# Side-chain substitutions in a nanobody against a Streptomyces DUF2267 protein

A largely helical protein surface poses a mixed chemical problem. Its aliphatic side chains offer nonpolar area to bury, but they lie among acids, amides and backbone groups that are costly to remove from water without a replacement partner. The site examined here, on a DUF2267 domain-containing protein from Streptomyces, is such a surface, and the binder is a nanobody with three binding loops, CDR1 to CDR3. All structures and outcomes are computed predictions, and no binding has been measured.

Target sequence: MYDQPRPNRATPAMTFDQMLERVRYEGAYPTRERAEAAVRTVLAALGRQLTGDERVDLAQCLPVEAALTLTAQIPDTQHLTGWGFVKDLAARTGVSPAVARWDTGAVLAVVTRLAGPDLLARILRRLPGGYALLFGQAELRRPEPAAA

Starting nanobody: EVQLVESGGRLVRTGGSLRLSCAASGYTGRILLAGWFRQAPGKEREVVAAILPRSGNAWYADSVKGRFTISRDNAKNTVYLQMNSLKPEDTAVYYCARARYFGFSLSLLGEWDYWGQGTQVTVSS

A model of the two together, with the target as the first chain:
């Protein structure tokens, strides 16, 4: 029967501790503290790139601590490509691009699960090229350009 | 204008339980965050728990994790705080609050737009 009221329910909410444990697994991190650093730095970087309704909608999918990390950022005026995102993260945190890429992948794998496919598609449409791979998705099909 | 009214504060024994309610009236528009604060005599007001009303995702201060549960009933515009295993150090005036925006920190009182009047919780030995 379809008449029962269903609130716009919380998906089974992932607490921040649970998010950190998932990220520990995805990144094979040895400590909770290392996973937390990855979460905070990657979400801050994403918050500097993501704007509009997609930013607010993503924050609502995250644990409160993660949501605040994302939304505390002032978005950059110039948007980075996916590779630019990794290089910027590496520069800001003083790690190699390989470490930054690893951290990005581990954190965004969990974010992808929390956002779900419809919101993720909206997010990827707002970002420059290169982010699909960071979220663990197939590369976007290149639209035909009208270049020369 | 949003008005928040807390209820449910009373005297309980150590180890007891209590449920606080915070009903909103006059409420229109978007609320992105709801929370409970407390202020013990001589201390600064501190955040105890927060919830994202749309998802139900919750946050707890370390001092209350595992003992307190924040929840909401969006149809009634009401937010609850279930307090279990109460200790004398939980004695305080408890305030509910709501914010229309995500801020920089849960503990920055100025980022919360609406506040209730408070309800006294006293935990005796």
């Amino acid at each position: 029967m379809y008449d029962q009221p269903r609130p716009n329910r919380a998906t089974p909410a992932m607490t921040f501790d649970q998010m950190l444990e998932r990220v520990r697994y995805e990144g094979a991190y040895p400590t909770r503290e290392r996973a937390e650093a990855a979460v905070r730095t990657v979400l801050a970087a994403l918050g500097r790139q993501l704007t509009g309704d997609e930013r607010v909608d993503l924050a609502q999918c995250l644990p409160v601590e993660a949501a605040l990390t994302l939304t505390a950022q002032i978005p950059d005026t110039q948007h980075l490509t996916g590779w630019g995102f990794v290089k910027d993260l590496a520069a800001r945190t003083g790690v190699s691009p390989a470490v930054a890429r690893w951290d990005t992948g581990a954190v965004l794998a969990v974010v992808t699960r929390l956002a779900g496919p419809d919101l993720l598609a909206r997010i990827l449409r707002r970002l420059p090229g290169g982010y699909a791979l960071l979220f663990g998705q197939a590369e976007l099909r290149r639209p035909e350009p009208a270049a020369a | 204008e949003v008005q928040l009214v807390e209820s449910g504060g009373r005297l309980v024994r150590t180890g007891g339980s209590l449920r606080l309610s915070c009903a909103a009236s006059g409420y229109t528009g978007r609320i992105l965050l709801a929370g409970w604060f407390r202020q013990a005599p001589g201390k600064e007001r501190e955040v105890v728990a927060a919830i994202l009303p749309r998802s139900g995702n919750a946050w707890y201060a370390d001092s209350v994790k595992g003992r307190f549960t924040i929840s909401r009933d969006n149809a009634k515009n009401t937010v609850y705080l279930q307090m279990n295993s109460l200790k004398p150090e939980d004695t305080a005036v408890y305030y509910c609050a709501r914010a229309r925006y995500f801020g920089f920190s849960l503990s920055l009182l100025g980022e919360w737009d609406y506040w209730g009047q408070g309800t006294q919780v006293t935990v005796s030995s």

Residues are numbered sequentially along each chain, without an antibody numbering scheme. Substitutions are always in the binder, and each variant is built from and compared with the best design so far.

## Leu52Phe + Leu106Asp

This variant puts an aromatic ring at Leu52 in CDR2 and an acid at Leu106 in CDR3. Neither leucine has assignable contacts, because the starting design has no reliable placement on the target. Computed binding goes down. The variant is also poorly placed, so no contact explains the decline, and the starting design stays.

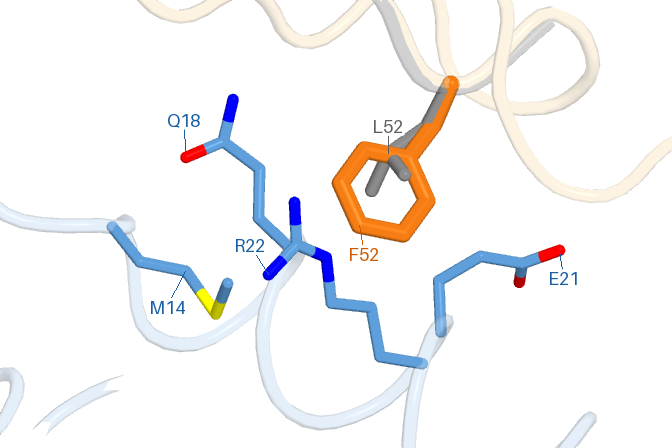
Leu52Phe near target Met14, Gln18, Glu21 and Arg22, with the old binder overlaid on the new pose (old side chain gray, new orange, target blue). Here and below, any dashes link polar atoms that lie close in one sampled model; only those that persist from model to model count as bonds in the text.

## Arg54Asn + Trp112Tyr

Arg54 in CDR2 loses its charge and Trp112 in CDR3 becomes a smaller aromatic, neither having a defined partner beforehand. Computed binding falls, and the pair is dropped. The pose remains too uncertain to suggest a reason.

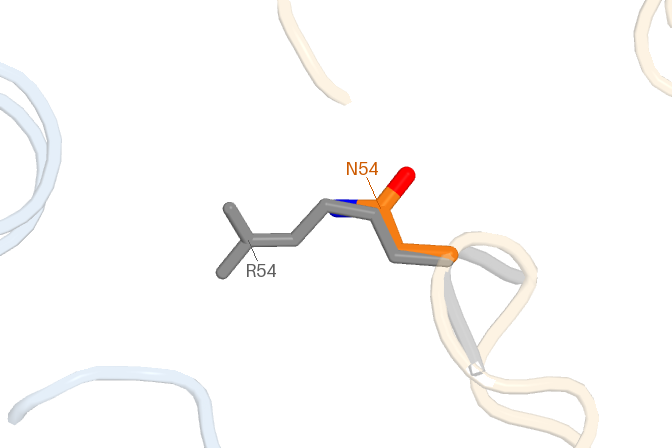
Arg54Asn, with the old binder overlaid on the new pose and no target residue near enough to draw.

## Tyr101Lys + Phe104Leu

Two CDR3 aromatics without established contacts, Tyr101 and Phe104, become lysine and leucine. Computed binding goes up sharply, and both substitutions are carried forward.

The nanobody now adopts a defined pose, in which Leu104 rests against target Ala72 and Lys101 has no persistent partner. Leucine may fit beside the small alanine better than a rigid ring does, or lysine may suit an exposed loop position. Their contributions cannot be separated.

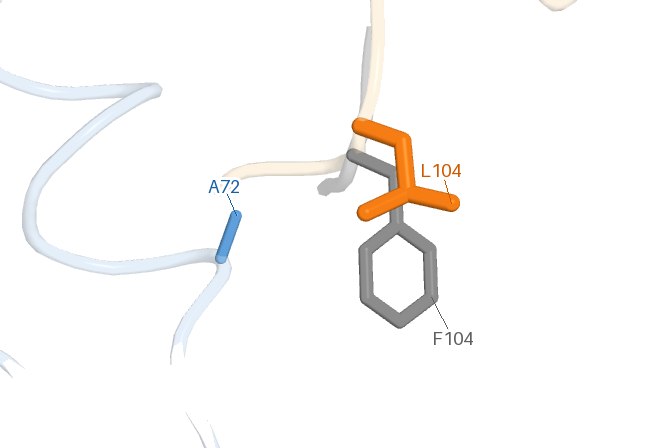
Phe104Leu beside target Ala72.

## Leu32Met + Arg54Pro

Methionine replaces CDR1 Leu32, which lies against target Val56 and Gln60. Proline replaces Arg54, which also touches that glutamine and forms a salt bridge with target Asp57. Computed binding is essentially unchanged, and the variant is not adopted.

In a shifted pose, Met32 contacts target Val56 and makes a backbone hydrogen bond to target Gln60, which Pro54 also touches. The salt bridge disappears, as does a hydrogen bond from binder Asn57 to the backbone of target Met14. These interactions may be dispensable, or the new bond may offset their loss.

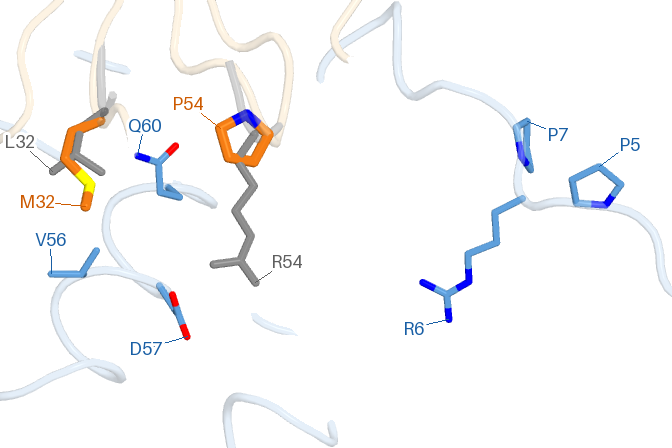
Arg54Pro and Leu32Met with target Val56, Asp57, Gln60 and Pro5 to Pro7.

## Pro53Arg + Arg54Asn

Arginine replaces CDR2 Pro53, which has no stable contact, while asparagine replaces the Arg54 that pairs with target Asp57. The result is a steep drop in computed binding, and the pose becomes unreliable. Proline restricts backbone motion, so its removal may loosen the loop, although the neighboring substitution could also contribute.

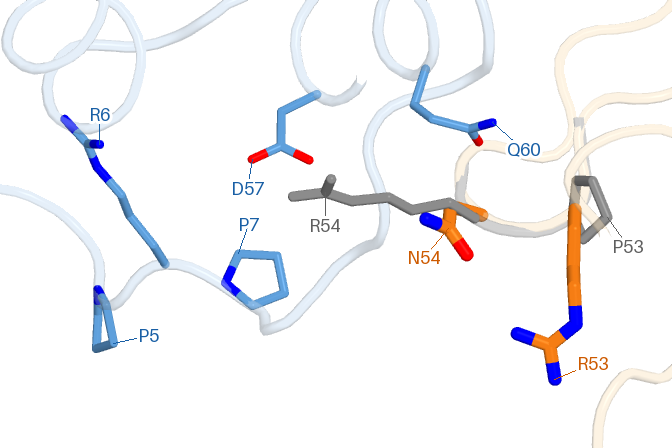
Arg54Asn and Pro53Arg near target Asp57, Gln60 and Pro5 to Pro7.

## Ser55Arg + Asn57Asp

These substitutions introduce charges at two neutral CDR2 positions. Ser55 hydrogen-bonds to the backbone of target Gln60, while Asn57 touches target Ala13 and bonds to the backbone of target Met14, Cys61 and Leu62. Computed binding goes down greatly, leaving no dependable pose. Aspartate lacks the hydrogen-bond donor of the asparagine amide, and arginine is far bulkier than serine, so either could disrupt this close approach to the target backbone.

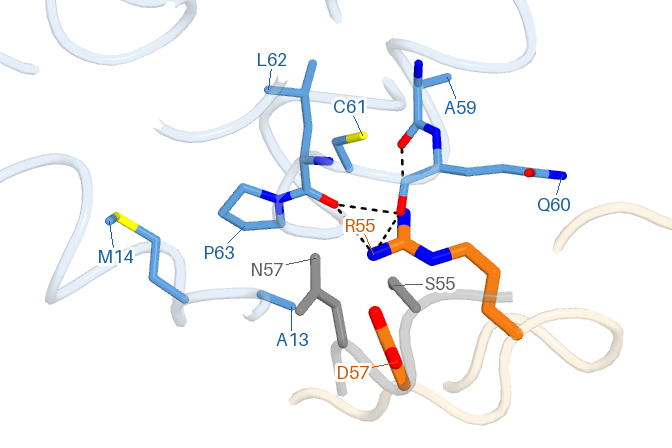
Asn57Asp and Ser55Arg with target Ala13, Met14 and Ala59 to Pro63.

## Arg54Asn + Ala58Thr

The salt-bridging Arg54 becomes asparagine, and CDR2 Ala58, which only grazes target Val64, becomes threonine. Computed binding falls by a large margin.

Asn54 retains contact with target Gln60 but loses the salt bridge, Thr58 still only grazes the valine, and binder Asn57 loses its bond to target Met14. Both losses are tolerated in the Pro54 variant, so they explain little alone. The branched threonine may disturb the loop, but its effect is not isolated.

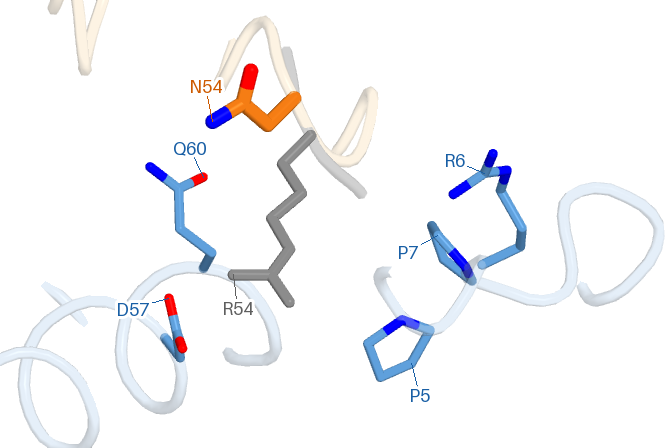
Arg54Asn with target Asp57, Gln60 and Pro5 to Pro7.

## Asn57Asp + Phe102Arg

Aspartate replaces the backbone-binding Asn57, and arginine replaces CDR3 Phe102, whose ring sits against target Ala59, Ala67, Leu68 and Thr71. Computed binding drops heavily, and the nanobody has no clear placement. A charge on this mostly nonpolar patch is probably unfavorable, as is the loss of the amide donor in CDR2.

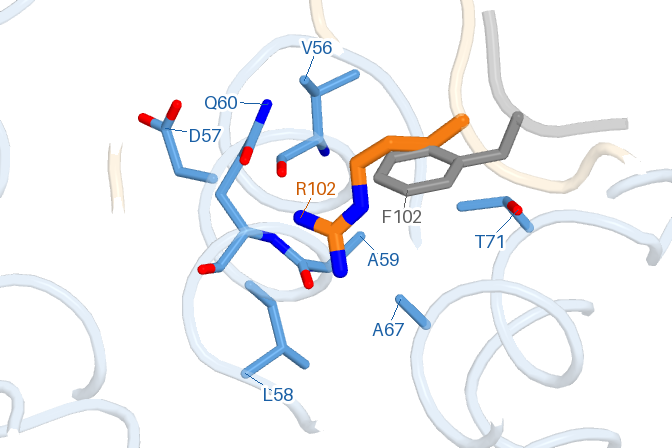
Phe102Arg, overlaid on the earlier design's pose, with target Val56 to Gln60, Ala67 and Thr71.

## Leu32Ala + Leu52Lys

Leu32, which contacts target Val56 and Gln60, is shortened to alanine, and Leu52, which contacts target Gln60 and Val64, becomes lysine. A large fall in computed binding follows, with no trustworthy pose. The likely cost is nonpolar coverage of the two valines, since alanine has little reach and lysine brings a charge that resists burial.

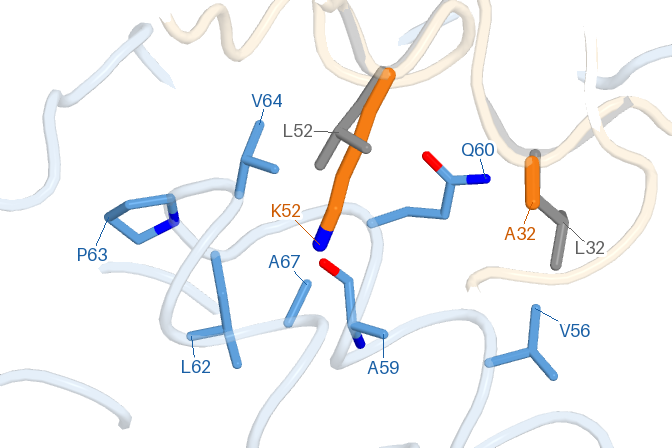
Leu52Lys and Leu32Ala, overlaid on the earlier design's pose, near target Val56, Gln60 and Val64.

## Leu52Tyr + Asn57Ser

Tyrosine replaces Leu52 beside target Gln60 and Val64, and serine replaces Asn57 along the target backbone. Computed binding goes down steeply, and the pose is unresolved. The ring may be too large for the leucine's space, while serine is probably too short to reproduce the asparagine's hydrogen bonds.

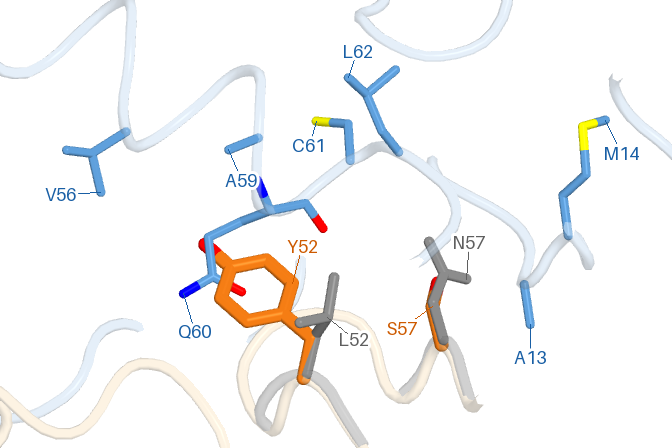
Asn57Ser and Leu52Tyr, overlaid on the earlier design's pose, near target Ala13, Met14 and Ala59 to Leu62.

## Pro53Phe + Phe102His

Pro53, without a steady partner, becomes phenylalanine, and Phe102, on the patch around target Leu68, becomes histidine. Computed binding is far lower, and no reliable pose emerges. The smaller, more polar histidine may cover the patch poorly, and losing the proline may again loosen CDR2.

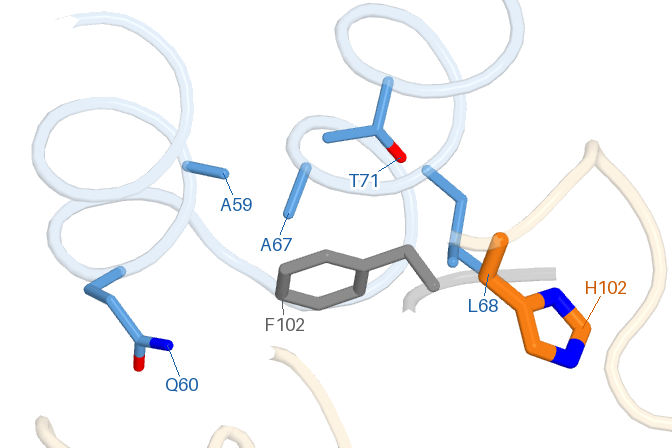
Phe102His among target Ala59, Gln60, Ala67, Leu68 and Thr71.

## Tyr27Ile + Arg30Trp

In CDR1, isoleucine replaces Tyr27, which has no lasting contact, and tryptophan replaces Arg30, which forms a salt bridge with target Asp57. Computed binding goes down.

Neither new residue engages the target steadily. Binder Leu32 gains a backbone hydrogen bond to target Gln60, while binder Asn57 loses its bond to target Met14. The missing Arg30 charge pair is a plausible cause of the decline.

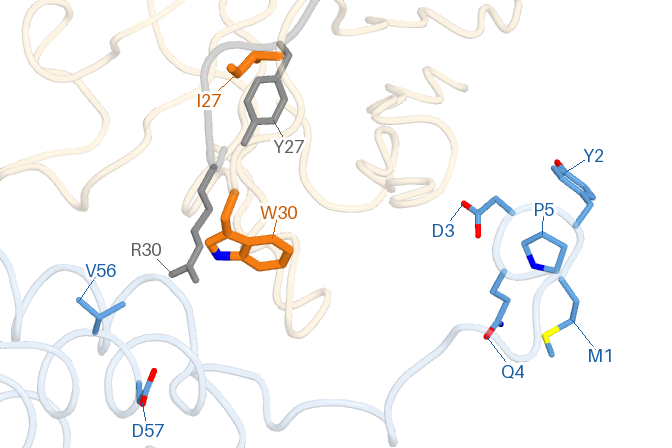
Arg30Trp and Tyr27Ile with target Met1 to Pro5, Val56 and Asp57.

## Arg54Lys + Gly56Arg

Lysine replaces Arg54, the partner of target Asp57 and Gln60, and arginine replaces CDR2 Gly56, which brushes target Ala13. Computed binding declines sharply.

Lys54 forms no salt bridge and scarcely reaches target Gln60, while Arg56 only skims target Arg9. A new backbone bond from binder Leu32 to target Gln60 does not compensate. The loop may need glycine's conformational freedom, or the two arginines may repel each other.

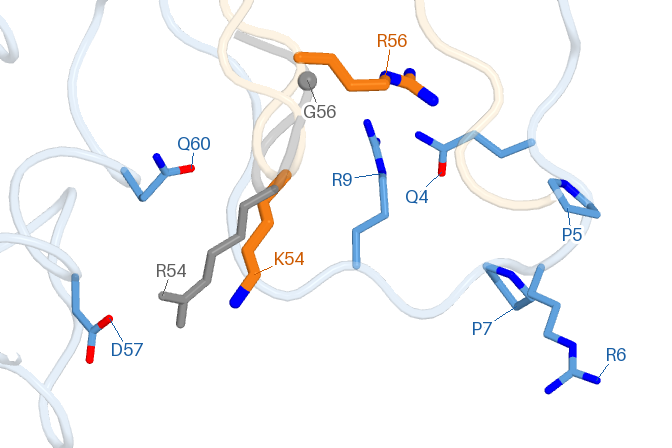
Arg54Lys and Gly56Arg near target Gln4 to Pro7, Arg9, Asp57 and Gln60.

## Arg54Asn + Gly103Pro

Asparagine replaces the salt-bridging Arg54, and proline replaces CDR3 Gly103, which lightly touches target Leu68. Computed binding goes up greatly, making this the best design so far, and both substitutions are carried forward.

Pro103 now lies against target Leu68, and Asn54 contacts target Gln60 without a salt bridge. The proline may add nonpolar contact while stiffening CDR3. It seems the likelier source of the gain, since the earlier Asn54 variants all fare worse, but it is not tested alone.

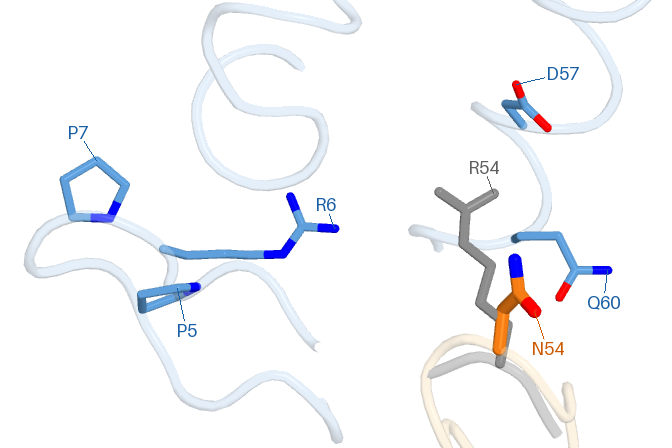
Arg54Asn beside target Asp57, Gln60 and Pro5 to Pro7.

## Leu32Gln + Trp59Leu

Glutamine replaces Leu32 on target Val56, and leucine replaces CDR2 Trp59, which covers target Val64 and Glu65. Computed binding falls far below that of the best design so far.

Gln32 trades the valine contact for a backbone hydrogen bond to target Gln60, and Leu59 keeps both of the tryptophan's partners. Binder Phe102 gains contact with target Ala67, but binder Leu106 loses target Val64. Thinner nonpolar coverage of the two valines may account for the loss.

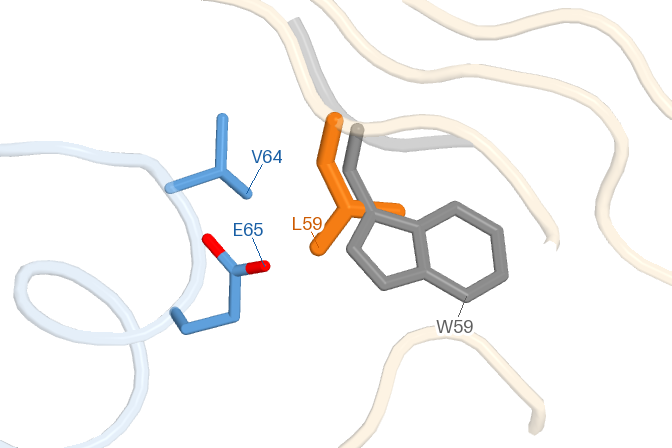
Trp59Leu with target Val64 and Glu65.

## Asn57Phe + Leu106Val

Phenylalanine replaces Asn57, which bonds to the target backbone and touches target Ala13 and Pro63. Valine replaces Leu106, which rests on target Val64 and Leu68. Computed binding goes down.

The nanobody takes a different pose, with Phe57 against target Phe16, Arg40, Glu65 and Leu68, and Val106 against target Ala72. These contacts apparently fail to repay the loss of the original arrangement, whose hydrogen bonds a phenyl ring cannot make.

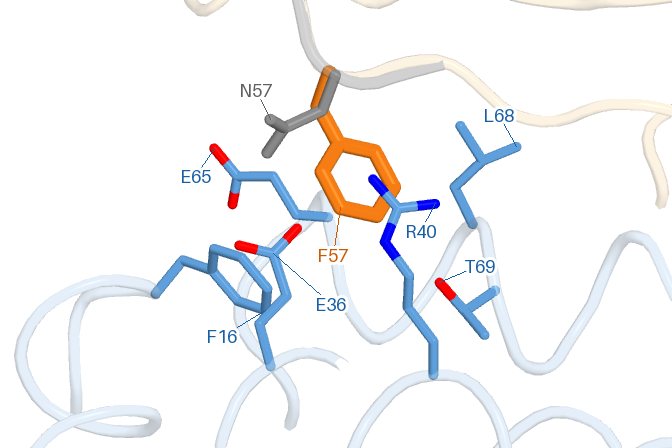
Asn57Phe near target Phe16, Arg40, Glu65 and Leu68, with the old binder overlaid on the new pose.

## Gly29Ser + Asn54Arg

CDR1 Gly29, which has no stable contact, becomes serine, and Asn54, against target Gln60, returns to arginine. Computed binding holds about level, and the variant is not adopted.

Ser29 finds no steady partner. Arg54 keeps the glutamine contact and regains the salt bridge to target Asp57, but binder Arg30 loses its own, suggesting that one charge pair simply replaces another.

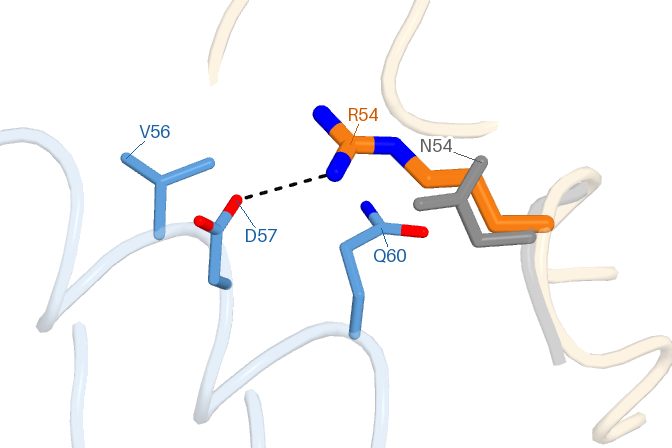
Asn54Arg with target Val56, Asp57 and Gln60.

## Arg54Asn + Tyr101Lys + Gly103Pro + Phe104Leu

The best design overall carries these four substitutions. Its interface is confidently modelled, and its computed binding is far above that of the start.

Final sequence: EVQLVESGGRLVRTGGSLRLSCAASGYTGRILLAGWFRQAPGKEREVVAAILPNSGNAWYADSVKGRFTISRDNAKNTVYLQMNSLKPEDTAVYYCARARKFPLSLSLLGEWDYWGQGTQVTVSS

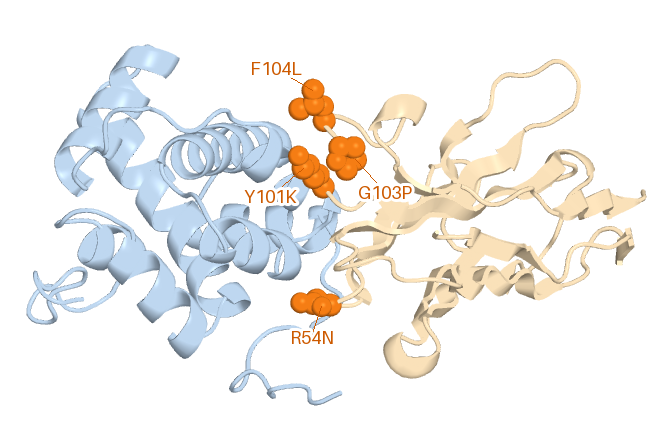
The final complex, with the target pale blue, the binder pale orange and side chains that differ from the start as orange spheres.

The predictions favor nonpolar coverage of the target's helices. In CDR3, Phe102 lies against target Ala59, Gln60, Leu68 and Thr71, Pro103 against target Leu68, Leu104 against target Ala72, and Leu106 against target Val64 and Leu68. Binder Leu52 and Trp59 also cover target Val64, and binder Leu32 covers target Val56.

Along the target backbone, they favor small, neutral hydrogen-bonding side chains: Ser55 for target Gln60, and Asn57 for target Met14, Cys61 and Leu62. One arginine, here Arg30, appears sufficient for target Asp57, and binder position 54 then accepts asparagine or arginine.

Because the substitutions come in pairs, individual preferences remain inferences. With that limit, the predictions argue against charged or more polar residues at binder positions 32, 52 and 102, replacing Asn57 or Pro53, shrinking Trp59, and putting bulky, charged side chains at Ser55 or Gly56.